# Fitting a helical minibinder to a Rieske domain-containing protein

A surface that mixes charged and greasy groups poses a chemical problem: covering hydrocarbon is favorable, but stripping water from a nearby charge is costly. The site on this target, a Rieske domain-containing protein from Pseudomonadota, combined lysine-bearing strands, loops containing methionine and proline, and a short nonpolar helical stretch. The binder was an 81-residue miniprotein that met it with two helices.

Target sequence: MAIHDAGKADELAIGERKLLKLNGEKILLFRLESGYHAVQANCTHLMMPLKKGKLLDGKTLQCPIHRAEFDVASGEVIKWANFPPGIQALNIVRKEKCLKTYAVSVEDGQLSVEV

Starting binder sequence: HHQQEQEQEQEQEKIIDKIDDKIIKIFKKISKIQVKLQKLGEKAKKKYGKIGKKIYIAVYIFAILIDDATMIFMQVYNALQ

Modelled complex:
């Protein structure tokens, strides 16, 4: 477990995100009104990239392919995969799984992520 | 060595970013095609009785196979990064 430089805090506006690869892990770093948050960059459903997912109500990330929804700050599942219609038939053994989260700190305008 | 690791990871980020964009585009198109095929299957089910039901089931099974292939592909892709 190590702390990694994640860039400057002021380069992200509220609602923006950036993709990082730190210690071999793909991470999405978000700036929300509640602060900075980092989550794994792939959906836990079928590992689809989340980077272009919609940010609903400034806090909920929706997978762009299968529409699973996650709270960005906590990684918790808000709504499991439900698109295209009928996808749940294959998901009998695919349990809901939260996104992995990573601690984010800001010091002197610099972002750090613990991985 | 810490700074060298971050510089290498930043370069990989740009490559991964471009590949992820292509993956999203491809699978969005596949998902739209699946929806269209499901709608066509529903019409066939209504119009053609037993033959329509077989077409509907075949379309549904095809969509399931695409999702399973997607999972395998993405698991391999992410493991190679």

All structures and outcomes described here were computed predictions, and none was measured experimentally. Each round made replacements in the incumbent, the best design up to that point.

## Round 1: Asp20Lys

Within the binder, Asp20Lys decreased the predicted affinity for the target. Asp20, on the first helix, had formed a salt bridge with target Lys26 and rested against target Pro49. The variant could not be placed reliably, so repulsion between the lysines was only a plausible inference. The starting design remained the incumbent.

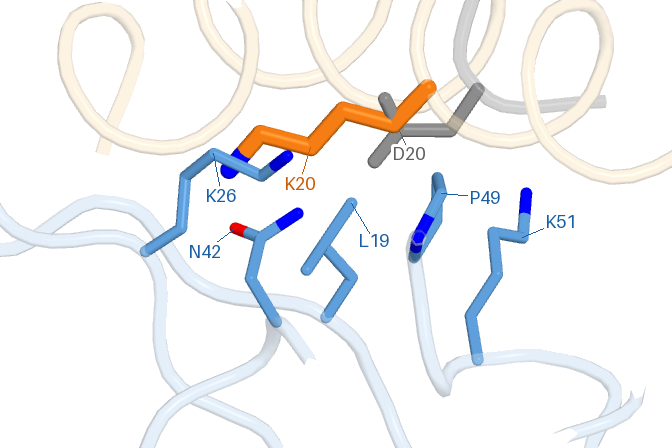
Asp20Lys is laid onto the earlier design's pose, with the old side chain gray, the new one orange, and target residues including Lys26, Pro49 and Lys51 blue. Here and below, any dashes link polar atoms that lie close in one sampled model; the text goes by what most predictions agree on, which may be fewer bonds.

## Round 2: Asp20Tyr/Tyr60Phe

Relative to the incumbent, Asp20Tyr/Tyr60Phe was predicted to disfavor complex formation, and it was dropped. The first replacement removed the charge paired with target Lys26. The second took the hydroxyl from binder Tyr60, which had hydrogen-bonded to the backbone of target Gly86. Either loss could have mattered, and the variant's modelled placement was too uncertain to say more.

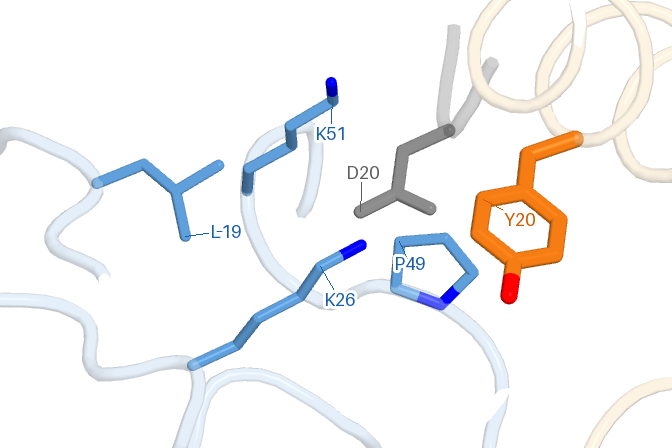
Asp20Tyr is shown with target Leu19, Lys26, Pro49 and Lys51.

## Round 3: Asp68Ile

Following Asp68Ile, the binder was expected to bind far more tightly, and this variant became the incumbent. Asp68, on the second helix, had formed a salt bridge with target Arg94, whereas isoleucine found no lasting partner. The contacts alone did not explain so large a gain. Possibly, dehydrating a carboxylate near target Leu90 had cost more than the salt bridge repaid.

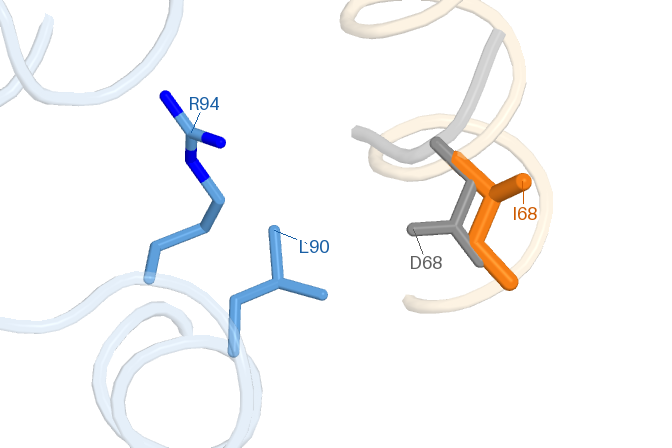
Asp68Ile is shown with target Leu90 and Arg94.

## Round 4: Glu13Leu/Asp67Asn

The Glu13Leu/Asp67Asn change increased the computed affinity and was carried forward. Binder position 13 gave up a hydrogen bond to the backbone of target Lys21 and now lay against target Leu19 and Leu20. Binder Asn67 stayed on target Ile87, traded target Leu90 for Leu46, and hydrogen-bonded to target His66. Both replacements removed charge from beside nonpolar groups, a likely benefit, but neither could be credited alone.

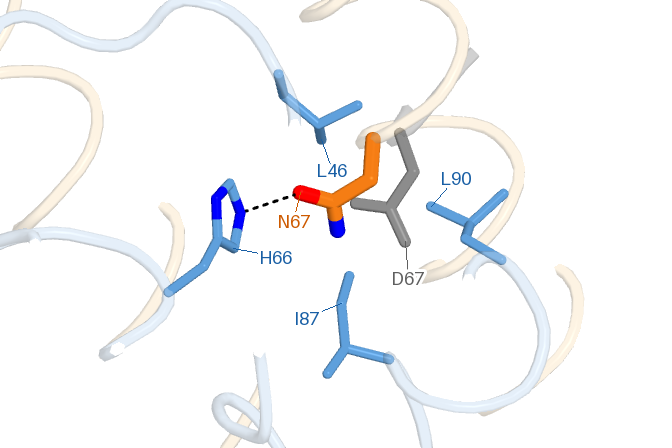
Asp67Asn is shown with target Leu46, His66, Ile87 and Leu90.

## Round 5: Glu9Asp

Compared with the incumbent, Glu9Asp seemed to leave modelled complex formation unaffected, and it was not kept. Binder Glu9 had hydrogen-bonded to the backbone of target Asn23 and Gly24, while the shorter aspartate leaned on target Lys21. Those loop bonds were probably worth little, as is common where water competes.

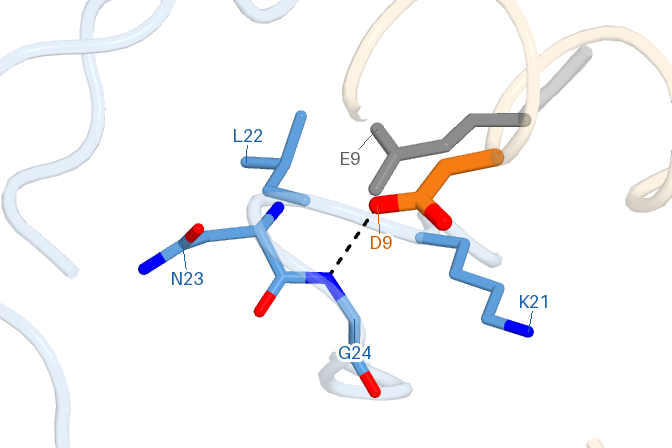
Glu9Asp is shown with target Lys21, Leu22, Asn23 and Gly24.

## Round 6: Asn67Leu

After Asn67Leu, the binder was predicted to hold the target about as tightly as before. Leucine lost the hydrogen bond to target His66 and settled against target Gly86 and Ile87. Nonpolar packing may have offset that loss, which suggested that this particular bond was dispensable. The incumbent kept Asn67.

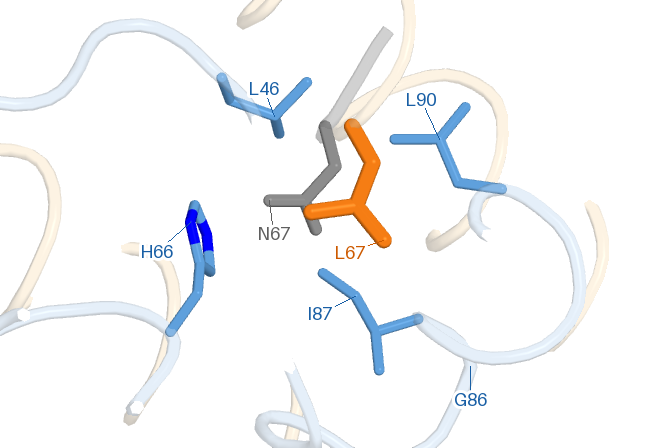
Asn67Leu is shown with target Leu46, His66, Gly86, Ile87 and Leu90.

## Round 7: Ile23Trp/Phe27Val

Together, Ile23Trp/Phe27Val sharply decreased the predicted affinity and was discarded. Binder Ile23 had sat against target Pro49, but tryptophan only grazed target Met48. Binder Val27 still reached target Met48 and Ile65, though with a much smaller side chain than phenylalanine. A poorer fit over this nonpolar patch was a likely cause, with each replacement's share unresolved.

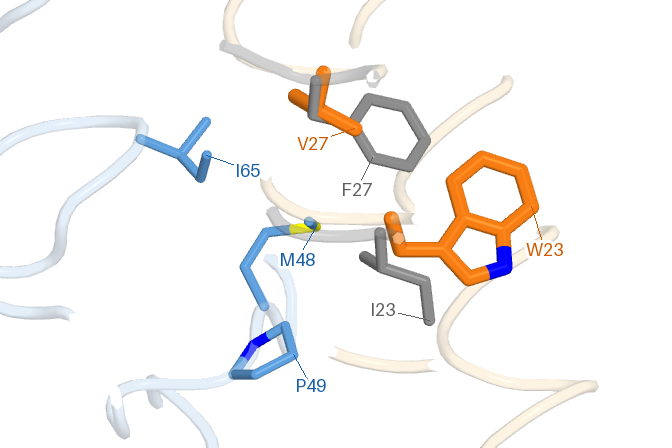
Ile23Trp/Phe27Val is shown with target Met48, Pro49 and Ile65.

## Round 8: Glu42Lys

Against the incumbent, Glu42Lys made no evident difference to computed complex formation and was not adopted. Neither side chain at this first-helix position engaged the target consistently, which probably explained why even a charge reversal was tolerated.

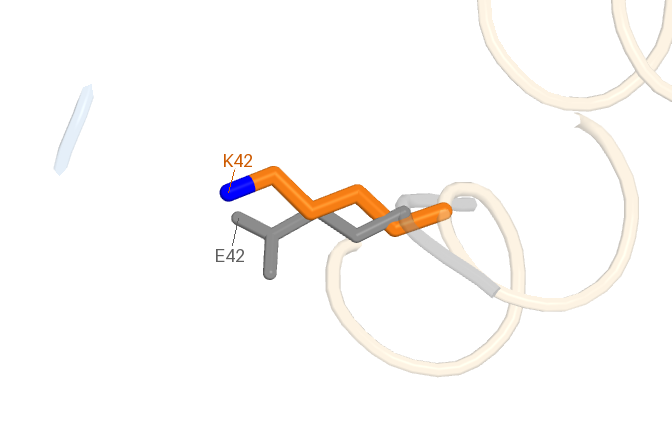
Glu42Lys is shown with no target residue near enough to draw.

## Round 9: Glu9Ser

With Glu9Ser, the binder was expected to bind about as tightly as the incumbent, which stayed in place. Serine made no persistent contact, so the bonds to target Asn23 and Gly24 disappeared, as did that between binder Gln12 and target Lys21. This end of the interface again appeared to contribute little.

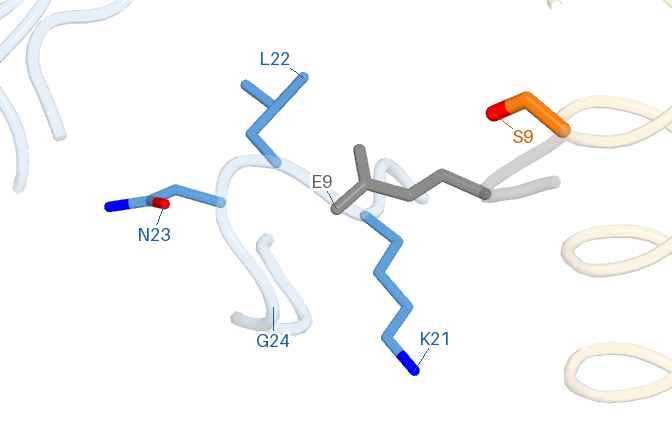
Glu9Ser is shown with target Lys21, Leu22, Asn23 and Gly24.

## Round 10: Ile24Leu

The binder's Ile24Leu replacement did not appreciably alter its predicted affinity. Leucine preserved the packing against target Pro49 and Lys52 and exchanged target Pro64 for Ile65. These loops apparently accepted either branching pattern of an equally sized hydrocarbon, and isoleucine was retained.

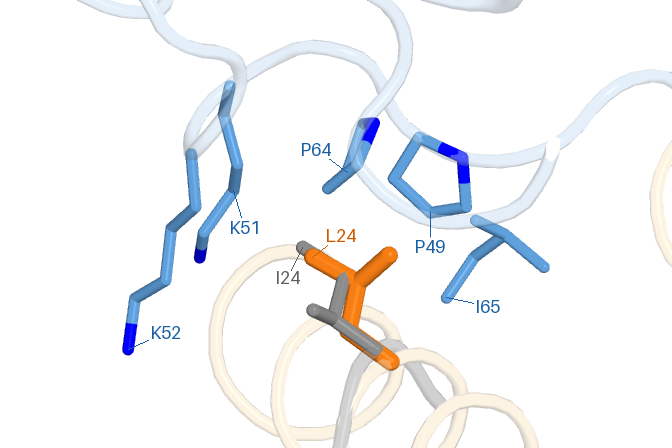
Ile24Leu is shown with target Pro49, Lys52, Pro64 and Ile65.

## Round 11: Asp20Leu/Gln38Arg

Relative to the incumbent, Asp20Leu/Gln38Arg strongly disfavored modelled complex formation and was rejected. Binder Leu20 touched target Pro49 and Lys51 but could not form the salt bridge to target Lys26. Binder Arg38 preserved the hydrogen bond to the backbone of target Pro85 and added packing there. Given round 1, the missing carboxylate was the likelier cause, although arginine could not be cleared.

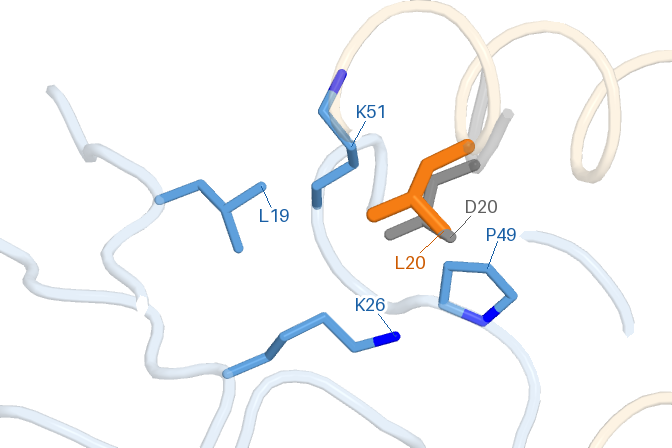
Asp20Leu is shown with target Leu19, Lys26, Pro49 and Lys51.

## Round 12: Phe27Leu

Following Phe27Leu, predicted binding was about as tight as before, and phenylalanine stayed. Leucine covered the same target residues, Met48 and Ile65, so an aromatic ring seemed unnecessary. The loss in round 7 therefore more likely arose from tryptophan's bulk, valine's shorter branched shape, or both.

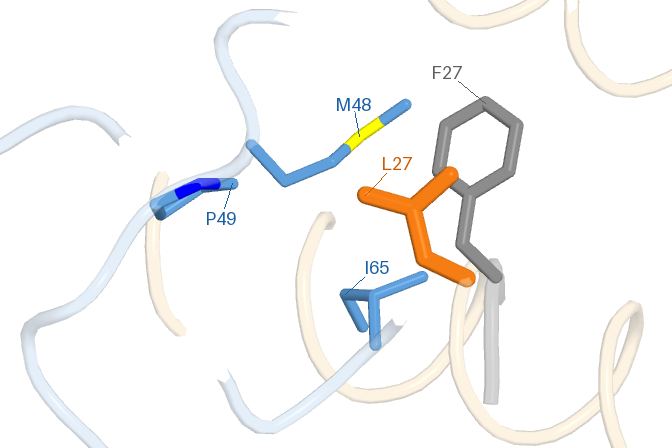
Phe27Leu is shown with target Met48, Pro49 and Ile65.

## Round 13: Ile68Val

The Ile68Val change left the computed affinity essentially unchanged and was not retained. Binder Ile68 had rested on target Leu90 since round 4, whereas valine merely brushed it. This supported the inference that round 3 owed more to removing aspartate than to any packing by isoleucine.

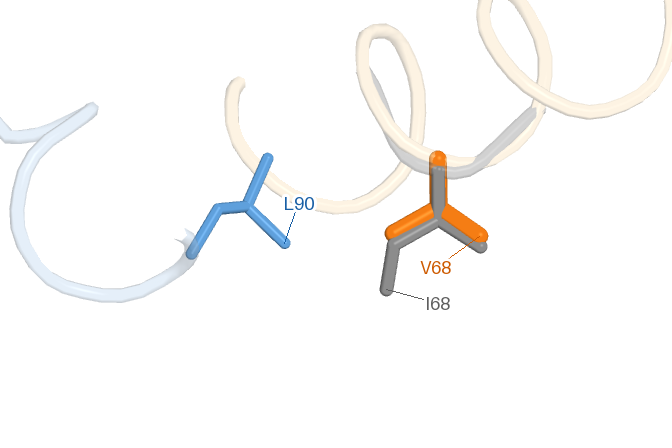
Ile68Val is shown with target Leu90.

## Round 14: Lys22Leu

Compared with the incumbent, Lys22Leu seemed neither to favor nor to disfavor the predicted complex. Binder position 22 had no stable target contact with either side chain, so the added hydrophobic surface presumably had nothing to cover. Lysine was kept.

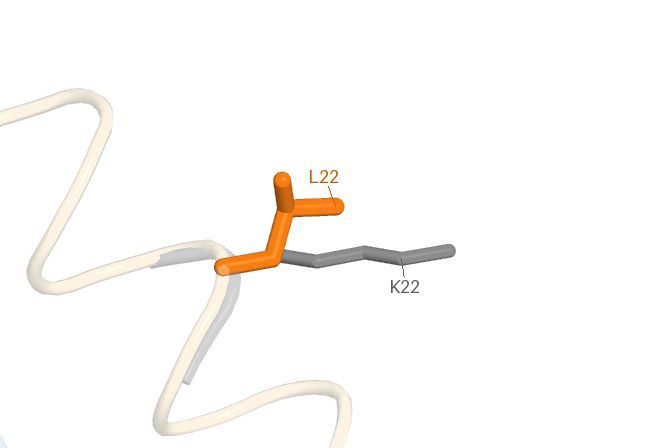
Lys22Leu is shown with no target residue within drawing range.

## Round 15: Gln75Val

After Gln75Val, the binder was expected to bind about as tightly as the incumbent, which stood. Binder Gln75, on the second helix, had lain against target Met47, and valine scarcely reached it. That contact appeared to be a minor one.

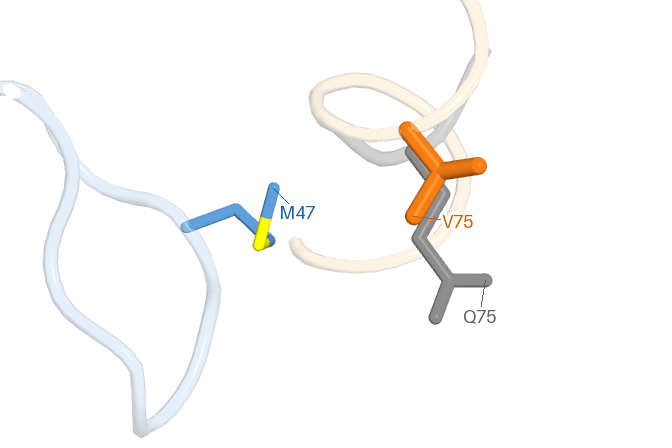
Gln75Val is shown with target Met47.

## Round 16: Thr70Lys

Within the binder, Thr70Lys increased the predicted affinity and gave a new incumbent. Threonine had touched target Met48, whereas lysine lay along target His66 and hydrogen-bonded to it. A long hydrocarbon stem ending in a hydrogen-bond donor plausibly suited that ring. Contacts also shifted along the first helix, where binder Asp21 lost its salt bridge to target Lys51, so the effect may not have been purely local.

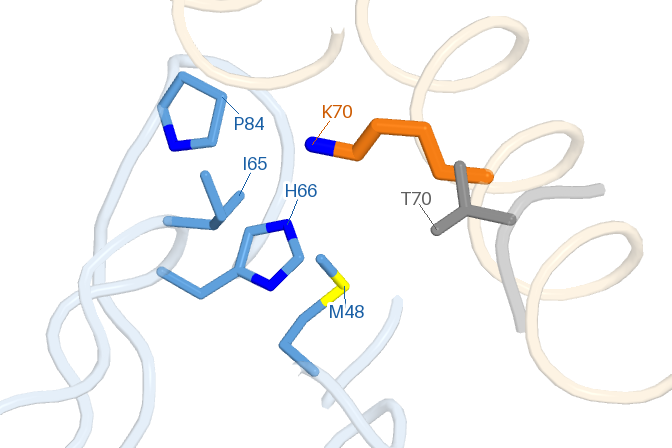
Thr70Lys is shown with target Met48, Ile65, His66 and Pro84.

## Round 17: Leu13Tyr/Asn67Gln

Relative to the incumbent, Leu13Tyr/Asn67Gln was computed to disfavor complex formation and was set aside. Binder Tyr13 still covered target Leu19, Leu20 and Lys21 but lost leucine's contact with target Lys26. Binder Asn67 had by now been hydrogen-bonding to the backbone of target Pro85 and Gly86, while the longer glutamine bonded to target His66 instead. Either larger side chain may have fitted less well.

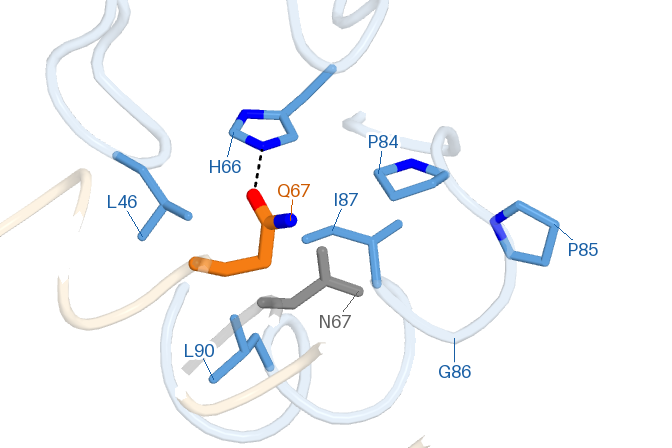
Asn67Gln is shown with target residues including His66, Pro85, Gly86, Ile87 and Leu90.

## Round 18: Ile64Val

Following Ile64Val, the binder was predicted to bind about as tightly as the incumbent. Both side chains lay against target Gly86 and Ala89, so isoleucine's extra carbon apparently added little against these small residues. The replacement was not carried forward.

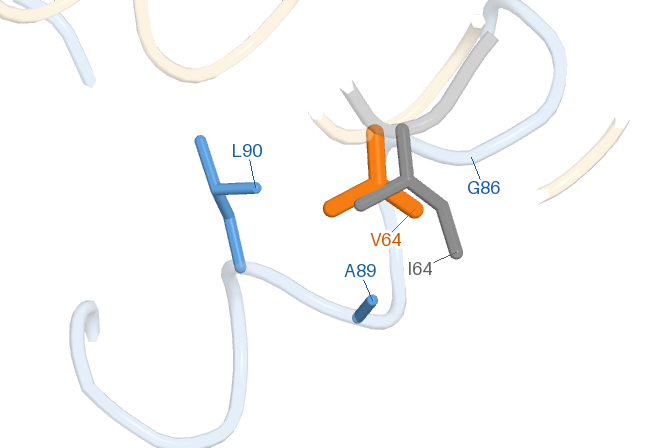
Ile64Val is shown with target Gly86, Ala89 and Leu90.

## The best design: Glu13Leu/Asp67Asn/Asp68Ile/Thr70Lys

The best design combined the replacements from rounds 3, 4 and 16. Its predicted binding was far better than that of the start, and its interface was modelled with confidence.

Final binder sequence: HHQQEQEQEQEQLKIIDKIDDKIIKIFKKISKIQVKLQKLGEKAKKKYGKIGKKIYIAVYIFAILINIAKMIFMQVYNALQ

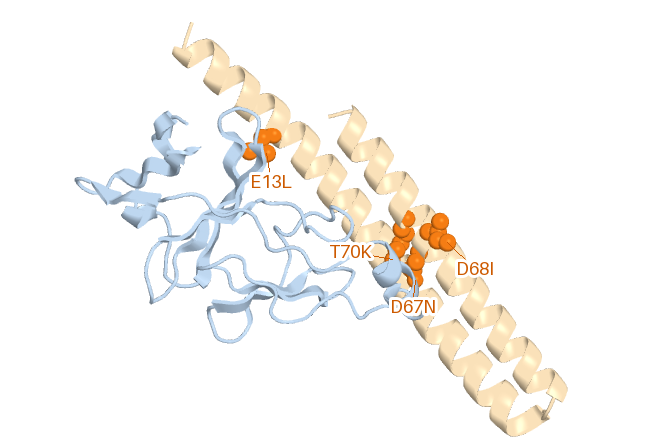
The whole final complex is shown with the target pale blue, the binder pale orange, and the Glu13Leu/Asp67Asn/Asp68Ile/Thr70Lys side chains as orange spheres.

## What this target wanted from a binder

On the first helix, the predictions favored aspartate at binder position 20, paired with target Lys26. Binder Asp17 and Asp21 also paired with target Lys51 and Lys52, though neither was varied. Nonpolar side chains flanked these acids: Leu13 on the target strand, isoleucine or leucine at 24 beside target Pro49, and phenylalanine or leucine at 27 over target Met48 and Ile65.

On the second helix, they favored uncharged residues near target Ile87 and Leu90, namely asparagine or leucine at binder position 67 and isoleucine or valine at 68, along with lysine at 70 to reach target His66. Binder Met71 and Met74 covered the target's Leu46 to Met48 stretch but were untested. The replacements tried at binder positions 9, 22, 42, 64 and 75 mattered little.

The predictions argued against losing the acid at binder position 20 or keeping one at 68, and against the pairs Ile23Trp/Phe27Val and Leu13Tyr/Asn67Gln. A salt bridge was therefore best judged by its surroundings: the favored binder kept acids opposite the target's lysines and turned uncharged side chains toward its nonpolar helix.